Biochemist: An asparagine in one of the target's helices touches both CDR2 and CDR3 of this nanobody. The target is small, acid-soluble spore protein I from Bacillales.

Target sequence: MNFDIRGAVIHNIHTMNPQQLQELVVDSIQQGEEKLLPGLGVLFEVIWKNSSDAERNQLIETLHEALPK

Starting nanobody: QVKLEESGGGSVQTGGSLRLTCAASGRTSIIKAMGWFRQAPGKEREFVSGIVWANGNTGYADSVKGRFTISRDNAKNTVDLQMNSLKPEDTAIYYCAAARHPFLLSLEDDYDYWGQGTQVTVSS

Folding the sequences together gives this model.
């Protein structure tokens, strides 16, 4: 078994329902600790790999519009 | 803001069982995972077991898989560690820990709150 961050995070959360996943994301962002960034990165990667081209475009538009300047 | 208190430690012979309990108090709503670590004399503290609070998903160190079981009680804000088939190598101070996120269970630095520890001694 791999002890990489990707595998560990997915293992811990894979049975969460959408409400639990939303709470996880909101709480992780509100805590604001840098050590949570790799976990949030894993979540984004899973979303990206499993999204359609249209969904990906929308994600990128949101990101582009939200970045400073 | 969170206080953790371990109980259930003690002495037992090889092959015996013990059940540890950790009770959380204070602002327990921020707890997203709980775990057990242990430290034998002269060794670094090591992960034993952890549990994700929301969904009950668990993790175990290889050295305890099949012998130890972690469980939680959401209503009481407690986590238990059932330790069966104990060996002298399991002798250590066992610490309860709590984290404000469930991403990783096995990394000591991810746990924000710690108990004072309870001694487990397994004699031959």
């Amino acid at each position: 078994m791999n002890f990489d961050i990707r595998g560990a995070v997915i293992h811990n959360i894979h049975t969460m329902n959408p409400q639990q996943l939303q709470e996880l994301v909101v709480d992780s962002i509100q805590q604001g600790e840098e050590k949570l960034l790799p976990g949030l990165g894993v979540l984004f990667e899973v979303i990206w790999k499993n999204s359609s081209d249209a969904e990906r475009n929308q994600l990128i538009e949101t990101l582009h519009e939200a970045l400073p300047k | 803001q969170v206080k953790l208190e371990e109980s259930g430690g003690g002495s037992v012979q090889t092959g015996g069982s013990l059940r540890l309990t950790c009770a959380a108090s204070g602002r327990t709503s921020i707890i997203k995972a709980m775990g057990w670590f242990r430290q034998a004399p002269g060794k670094e503290r090591e992960f034993v077991s952890g549990i994700v609070w929301a969904n009950g998903n668990t993790g175990y160190a290889d050295s305890v898989k099949g012998r130890f079981t972690i469980s939680r009680d959401n209503a009481k804000n407690t986590v238990d560690l059932q330790m069966n088939s104990l060996k002298p190598e399991d002798t250590a101070i066992y610490y309860c820990a709590a984290a404000r996120h469930p991403f990783l269970l096995s990394l000591e630095d991810d746990y924000d709150y710690w108990g004072q520890g309870t001694q487990v001694t397994v004699s031959s």

Which asparagine is it?

Structural biologist: The target's Asn12, numbering each chain sequentially rather than by an antibody scheme. Every structure here is a prediction, and the outcomes are computed from those structures, with nothing measured. Substitutions are always in the binder, the residues they contact are the target's, and each variant is compared with the current lead.

Biochemist: What does Phe103→Thr do in CDR3?

Structural biologist: Phe103 lies against the target's Val9, Leu24, Ser28, Leu36, Gly39, Leu40 and Leu43, and its backbone hydrogen-bonds to Asn12. The variant ranks lower and cannot be placed reliably. Threonine is probably too small and polar for this hydrophobic pocket.

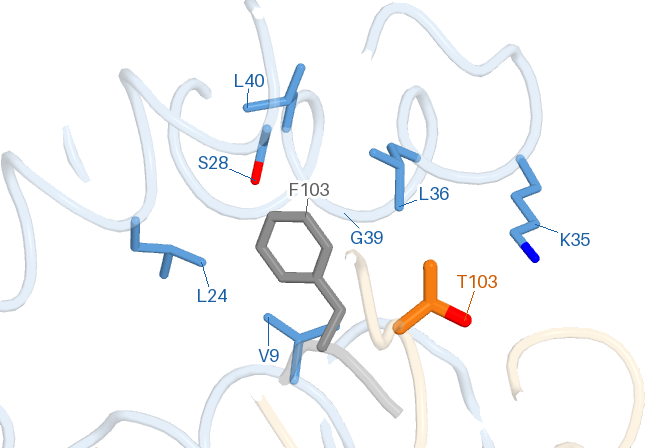
Phe103→Thr laid onto the earlier pose, with the old side chain gray, the new one orange and target residues, including Val9, Leu24 and Leu40, blue. Dashes in these pictures mark polar contacts in a single prediction; a bond that most other predictions lack is treated as absent in the text.

Biochemist: And Ala54→Gln in CDR2?

Structural biologist: Ala54 makes a backbone hydrogen bond to the target's Gln20. The modelled interaction gets weaker, and the pose is uncertain. A long polar side chain may be hard to accommodate there.

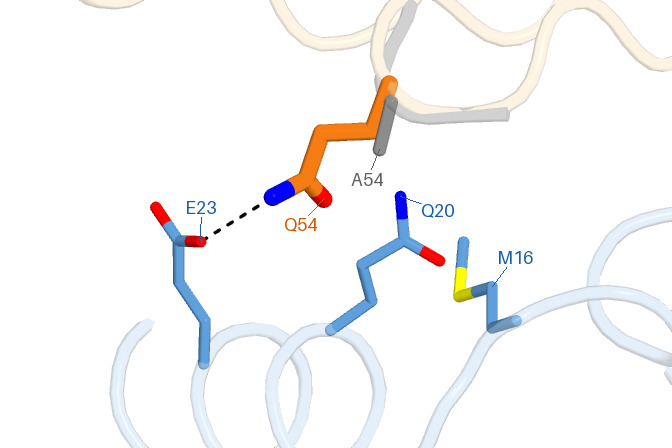
Ala54→Gln with the target's Met16, Gln20 and Glu23.

Biochemist: What about Asn57→Ala, in the same loop?

Structural biologist: Asn57 hydrogen-bonds to the backbone of the target's His11 and touches Asn12. This variant ranks higher and becomes the current lead. Alanine keeps only the Asn12 contact, and the binder's Lys32 loses its salt bridge to the target's Asp27. Those losses don't explain the gain.

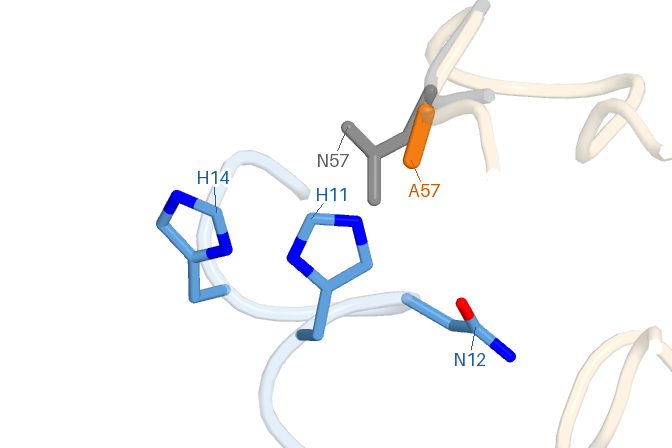
Asn57→Ala with the target's His11, Asn12 and His14.

Biochemist: Suppose Arg100→Trp comes with Leu105→Phe, both in CDR3.

Structural biologist: Arg100 has a salt bridge to the target's Glu33 and a backbone hydrogen bond to Gln31, while Leu105 rests on Asn12. The pair ranks far lower, with no dependable pose. Lost charge pairing or added bulk could be responsible.

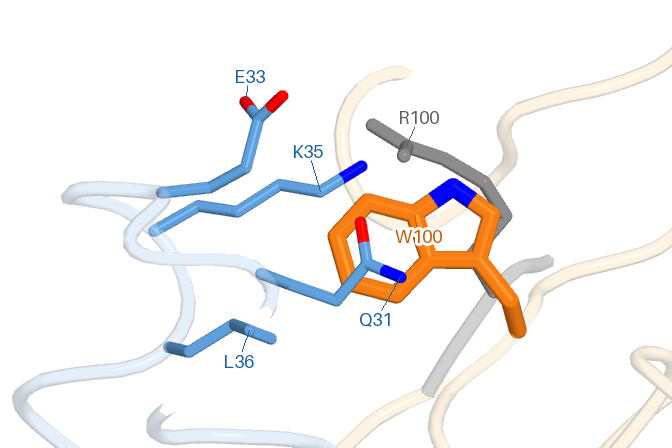
Arg100→Trp with the target's Gln31, Glu33, Lys35 and Leu36.

Biochemist: How does Leu105→Thr fare by itself?

Structural biologist: It replaces the leucine against the target's Asn12, and the modelled interaction gets much weaker. No convincing complex emerges. That one contact hardly accounts for it, so leucine may also help shape CDR3.

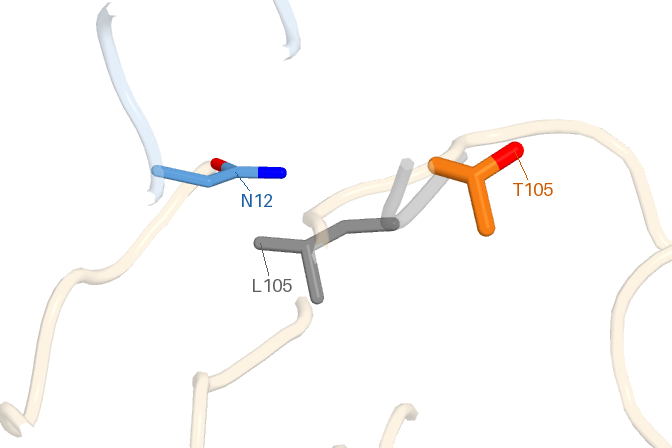
Leu105→Thr laid onto the earlier pose, beside the target's Asn12.

Biochemist: And a larger residue, Leu105→Trp?

Structural biologist: The same Asn12 contact is at stake. Tryptophan ranks far lower too, with its placement unresolved. Since both smaller and larger side chains lose, I infer that leucine's particular shape matters.

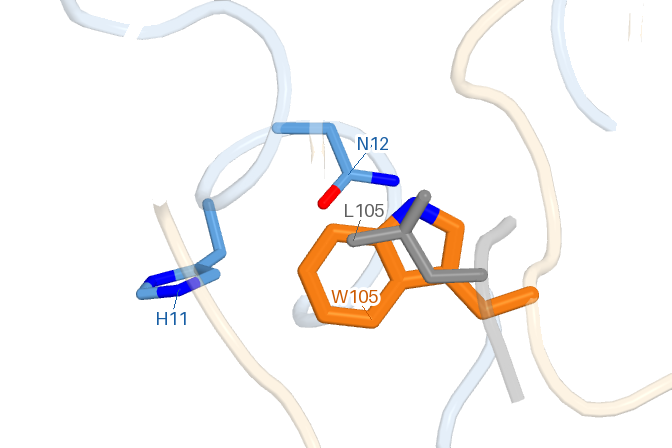
Leu105→Trp with the target's His11 and Asn12.

Biochemist: What happens with Phe103→Leu plus Leu107→Met?

Structural biologist: Phe103 fills the hydrophobic pocket, and Leu107, also in CDR3, touches the target's Phe3. The modelled interaction becomes much weaker and the pose unreliable. Leucine may underfill the pocket, though the methionine could contribute too.

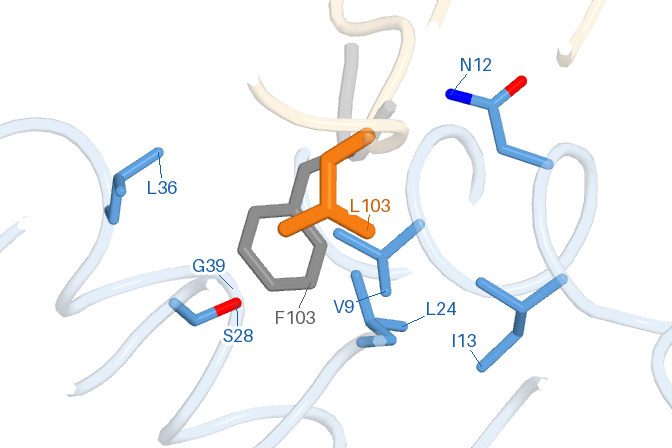
Phe103→Leu with target residues including Val9, Leu24 and Leu36.

Biochemist: How about Leu104→Pro?

Structural biologist: In the current lead, this CDR3 leucine covers the target's Phe3 and Val9. Proline ranks far lower, without a trustworthy pose. It has less reach and restricts the backbone, which might distort the loop beside the binder's Phe103.

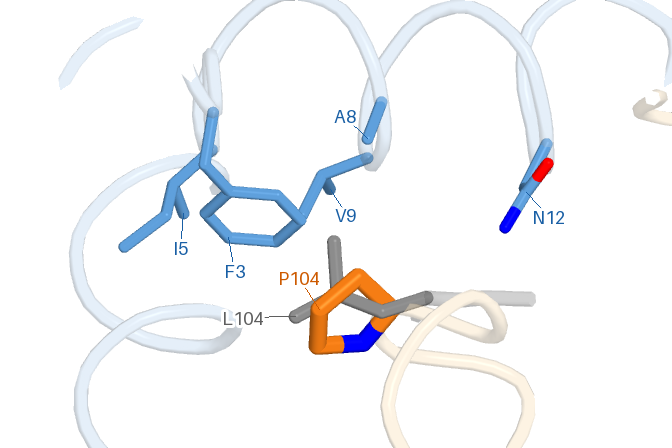
Leu104→Pro with target residues including Phe3, Ile5 and Val9.

Biochemist: What does His101→Asn do?

Structural biologist: His101, in CDR3, leans on the target's Leu36. The modelled interaction gets much stronger, making this the current lead. Asn101 keeps that contact and adds a hydrogen bond to the target's Ser28. The compact amide probably suits this polar spot at the pocket's edge better than the ring does.

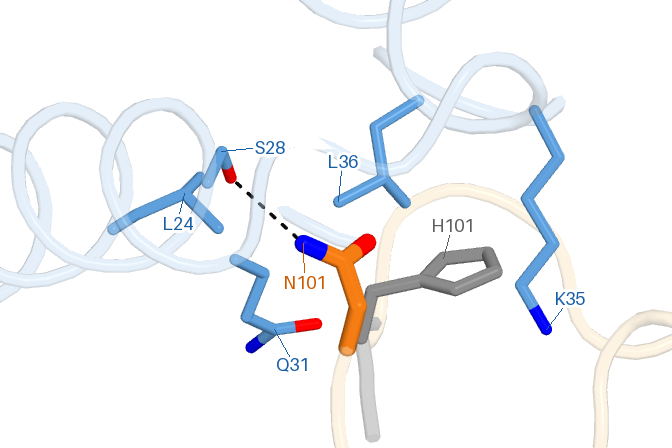
His101→Asn with target residues including Ser28 and Leu36.

Biochemist: And Ala54→Val together with Leu107→Val?

Structural biologist: Ala54 now rests against the target's Gln20, and Leu107 has no consistent partner. The ranking is essentially unchanged, so neither is kept. Val54 reaches Met16 as well as Gln20, while Val107 finds no lasting contact. The added hydrophobic contact brings no evident gain in this pairing.

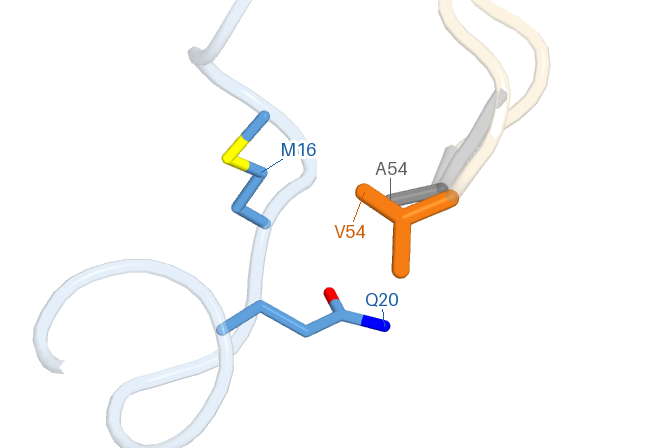
Ala54→Val with the target's Met16 and Gln20.

Biochemist: What of Leu104→Ile with Asp109→Glu?

Structural biologist: Leu104 touches the target's Val9, and Asp109, further along CDR3, has a backbone hydrogen bond to Lys35. This combination ranks far lower. Glu109 keeps the bond, Ile104 touches Phe3 instead of Val9, and the binder's Leu105 settles against Asn12. Losing Val9 may matter, but the substitutions aren't separated.

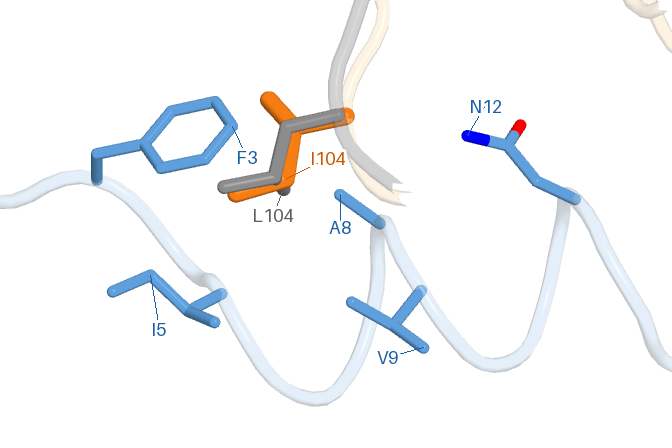
Leu104→Ile with target residues including Phe3, Ile5 and Val9.

Biochemist: Consider Arg100→Thr with Phe103→His.

Structural biologist: Arg100 pairs with the target's Glu33, and Phe103 occupies the pocket. The modelled interaction is much weaker, with no settled pose. Threonine cannot form the salt bridge, and histidine brings a polar ring to hydrophobic surroundings. Either could be costly.

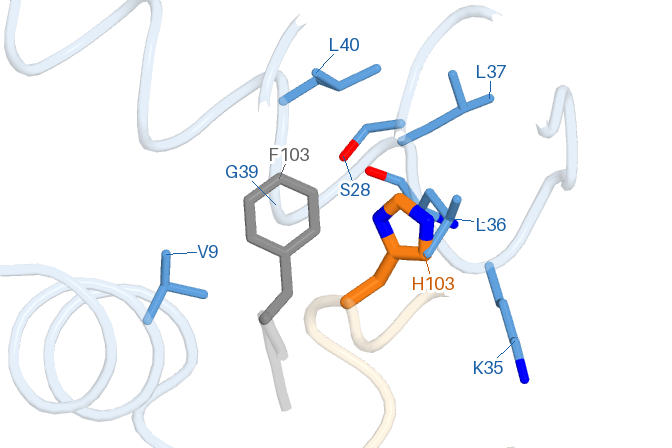
Phe103→His laid onto the earlier pose, with target residues including Val9, Leu36 and Leu40.

Biochemist: What about Asp110→Met?

Structural biologist: This CDR3 aspartate only grazes the target's Lys35. The variant ranks about level, and the current lead stays. Met110 lies against Lys35, and the binder's Leu105 gains contact with Asn12. Packing along the lysine may simply offset a lost charge attraction.

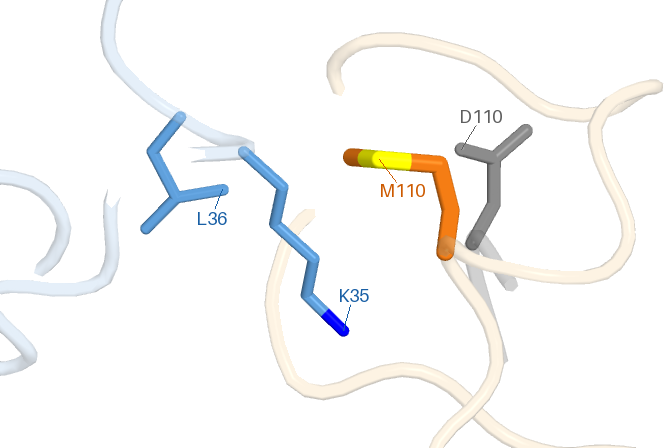
Asp110→Met with the target's Lys35 and Leu36.

Biochemist: And Leu104→His?

Structural biologist: Leucine's partner is still the target's Val9. With histidine, the modelled interaction gets weaker. The ring meets Phe3 and Ile5 instead, and is perhaps a poor match in shape and polarity for that nonpolar patch.

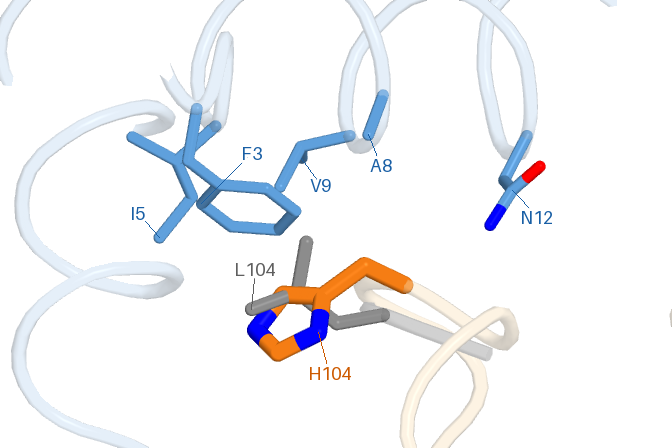
Leu104→His with target residues including Phe3, Ile5 and Val9.

Biochemist: What does Leu107→Val do alone?

Structural biologist: Leu107 has no regular contact with the target in the current lead. The ranking hardly moves, and valine isn't adopted. It makes no regular contact either, which probably explains the indifference.

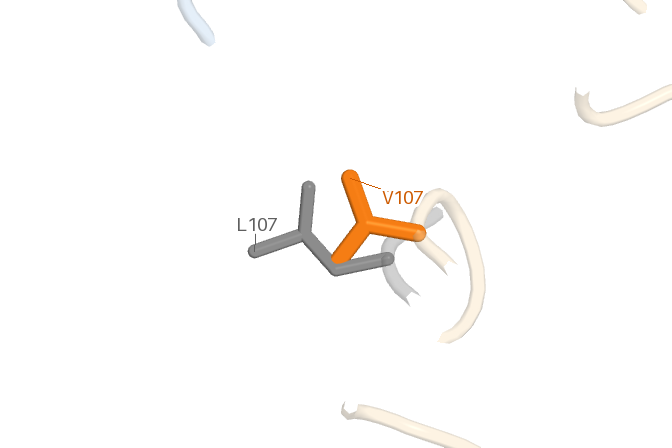
Leu107→Val, with no target residue close enough to be drawn.

Biochemist: How does Arg100→Trp fare with Leu105→Asp?

Structural biologist: Arg100 bonds to the target's Gln31 and Glu33, whereas Leu105 just brushes Asn12. The variant ranks far lower and has no credible pose. Every Arg100 substitution so far accompanies one at another sensitive position, so arginine's own importance stays uncertain.

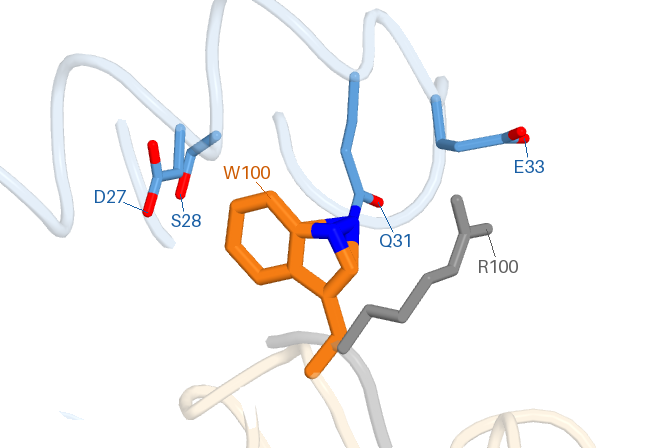
Arg100→Trp with the target's Asp27, Ser28, Gln31 and Glu33.

Biochemist: And Ala54→Val with Ala57→Val?

Structural biologist: These CDR2 alanines touch the target's Gln20 and Asn12, respectively. The modelled interaction gets stronger, and both valines enter the current lead. Val54 spans Met16 and Gln20, while Val57 lies against His11. Modest nonpolar bulk plausibly improves the fit. Val54 brings no gain in its earlier pairing, which hints at Val57, but that substitution never appears alone.

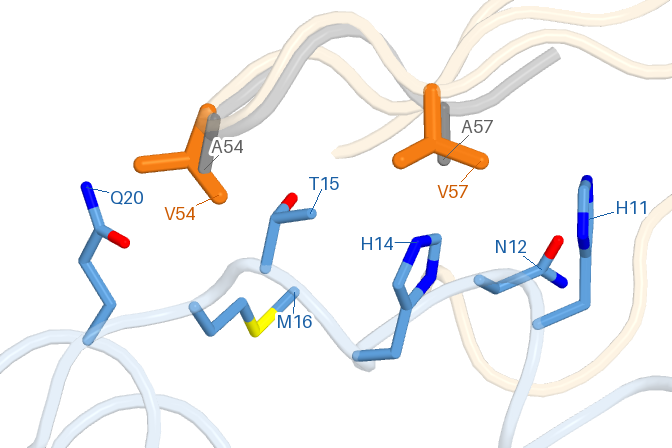
Ala54→Val and Ala57→Val with target residues including His11, Asn12, Met16 and Gln20.

Biochemist: What about Val52→Ala, also in CDR2?

Structural biologist: Val52 sits against the target's Asn12. Alanine ranks far lower. It scarcely reaches Asn12, and the binder's Val54 loses Met16, although Leu105 gains contact with Asn12. Valine's two methyl groups probably help seat CDR2 on the target.

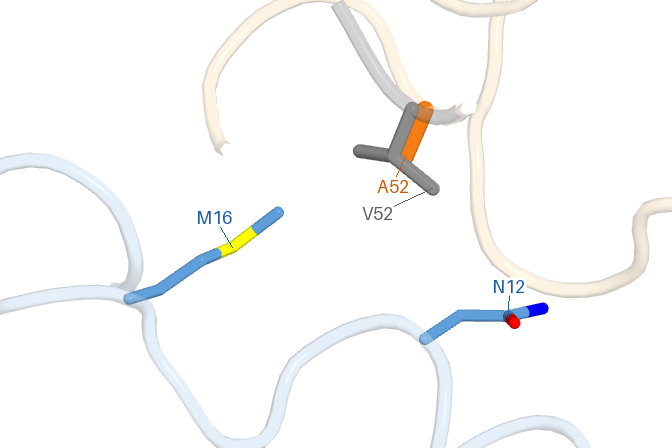
Val52→Ala with the target's Asn12 and Met16.

Biochemist: And Leu104→Thr with Asp109→Glu?

Structural biologist: Leu104 now touches the target's Ile5 and Val9, and Asp109 has its backbone bond to Lys35. The modelled interaction is about as strong as before, so the current lead stands. Thr104 touches Phe3 instead, and Glu109 keeps the bond. Losing Val9 is therefore not always costly. The contacts don't explain the contrast with isoleucine, and CDR2 also differs between those variants.

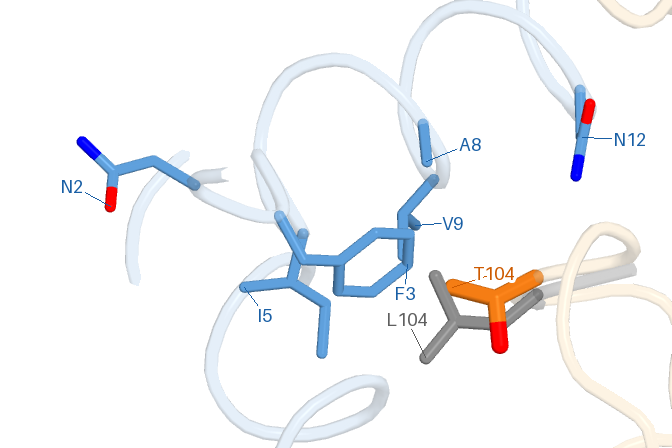
Leu104→Thr with target residues including Phe3, Ile5 and Val9.

Biochemist: Which design comes out best overall?

Structural biologist: The one carrying Ala54→Val, Asn57→Val and His101→Asn. It ranks far higher than the start, with a confidently predicted interface that again includes the salt bridge from the binder's Lys32 to the target's Asp27.

Final nanobody: QVKLEESGGGSVQTGGSLRLTCAASGRTSIIKAMGWFRQAPGKEREFVSGIVWVNGVTGYADSVKGRFTISRDNAKNTVDLQMNSLKPEDTAIYYCAAARNPFLLSLEDDYDYWGQGTQVTVSS

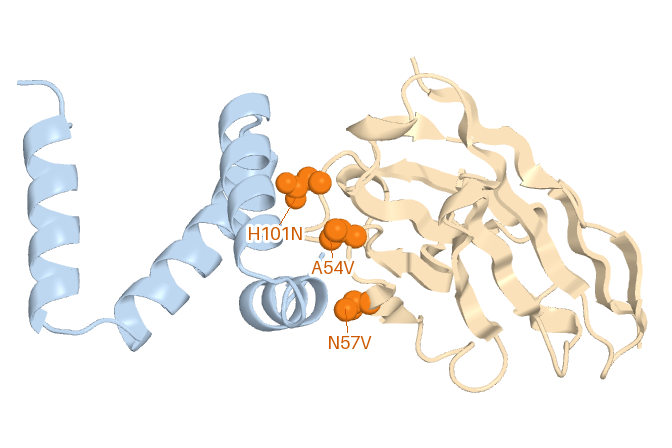
The whole final complex, with the target pale blue, the binder pale orange and the side chains that differ from the start as orange spheres.

Biochemist: So what does this target want from a binder?

Structural biologist: The predictions favor a large hydrophobic ring, Phe103, in the target's pocket around Val9, Leu24, Leu36, Leu40 and Leu43. Beside it they favor a small amide, Asn101, hydrogen-bonding to the target's Ser28. In CDR2 they favor compact nonpolar side chains: Val52 against the target's Asn12 and, as a pair, Val54 against Met16 and Gln20 with Val57 against His11.

They also favor keeping Leu105, despite its slight contact, and Leu104, although threonine there is tolerated in one combination. The binder's Arg100 and Asp112 pair with the target's Glu33 and Lys35, but neither is tested alone. Binder positions 107 and 110 look more forgiving.

In the binder, the predictions argue against a smaller or polar residue at 103, alanine at 52, glutamine at 54, proline or histidine at 104, and threonine or tryptophan at 105.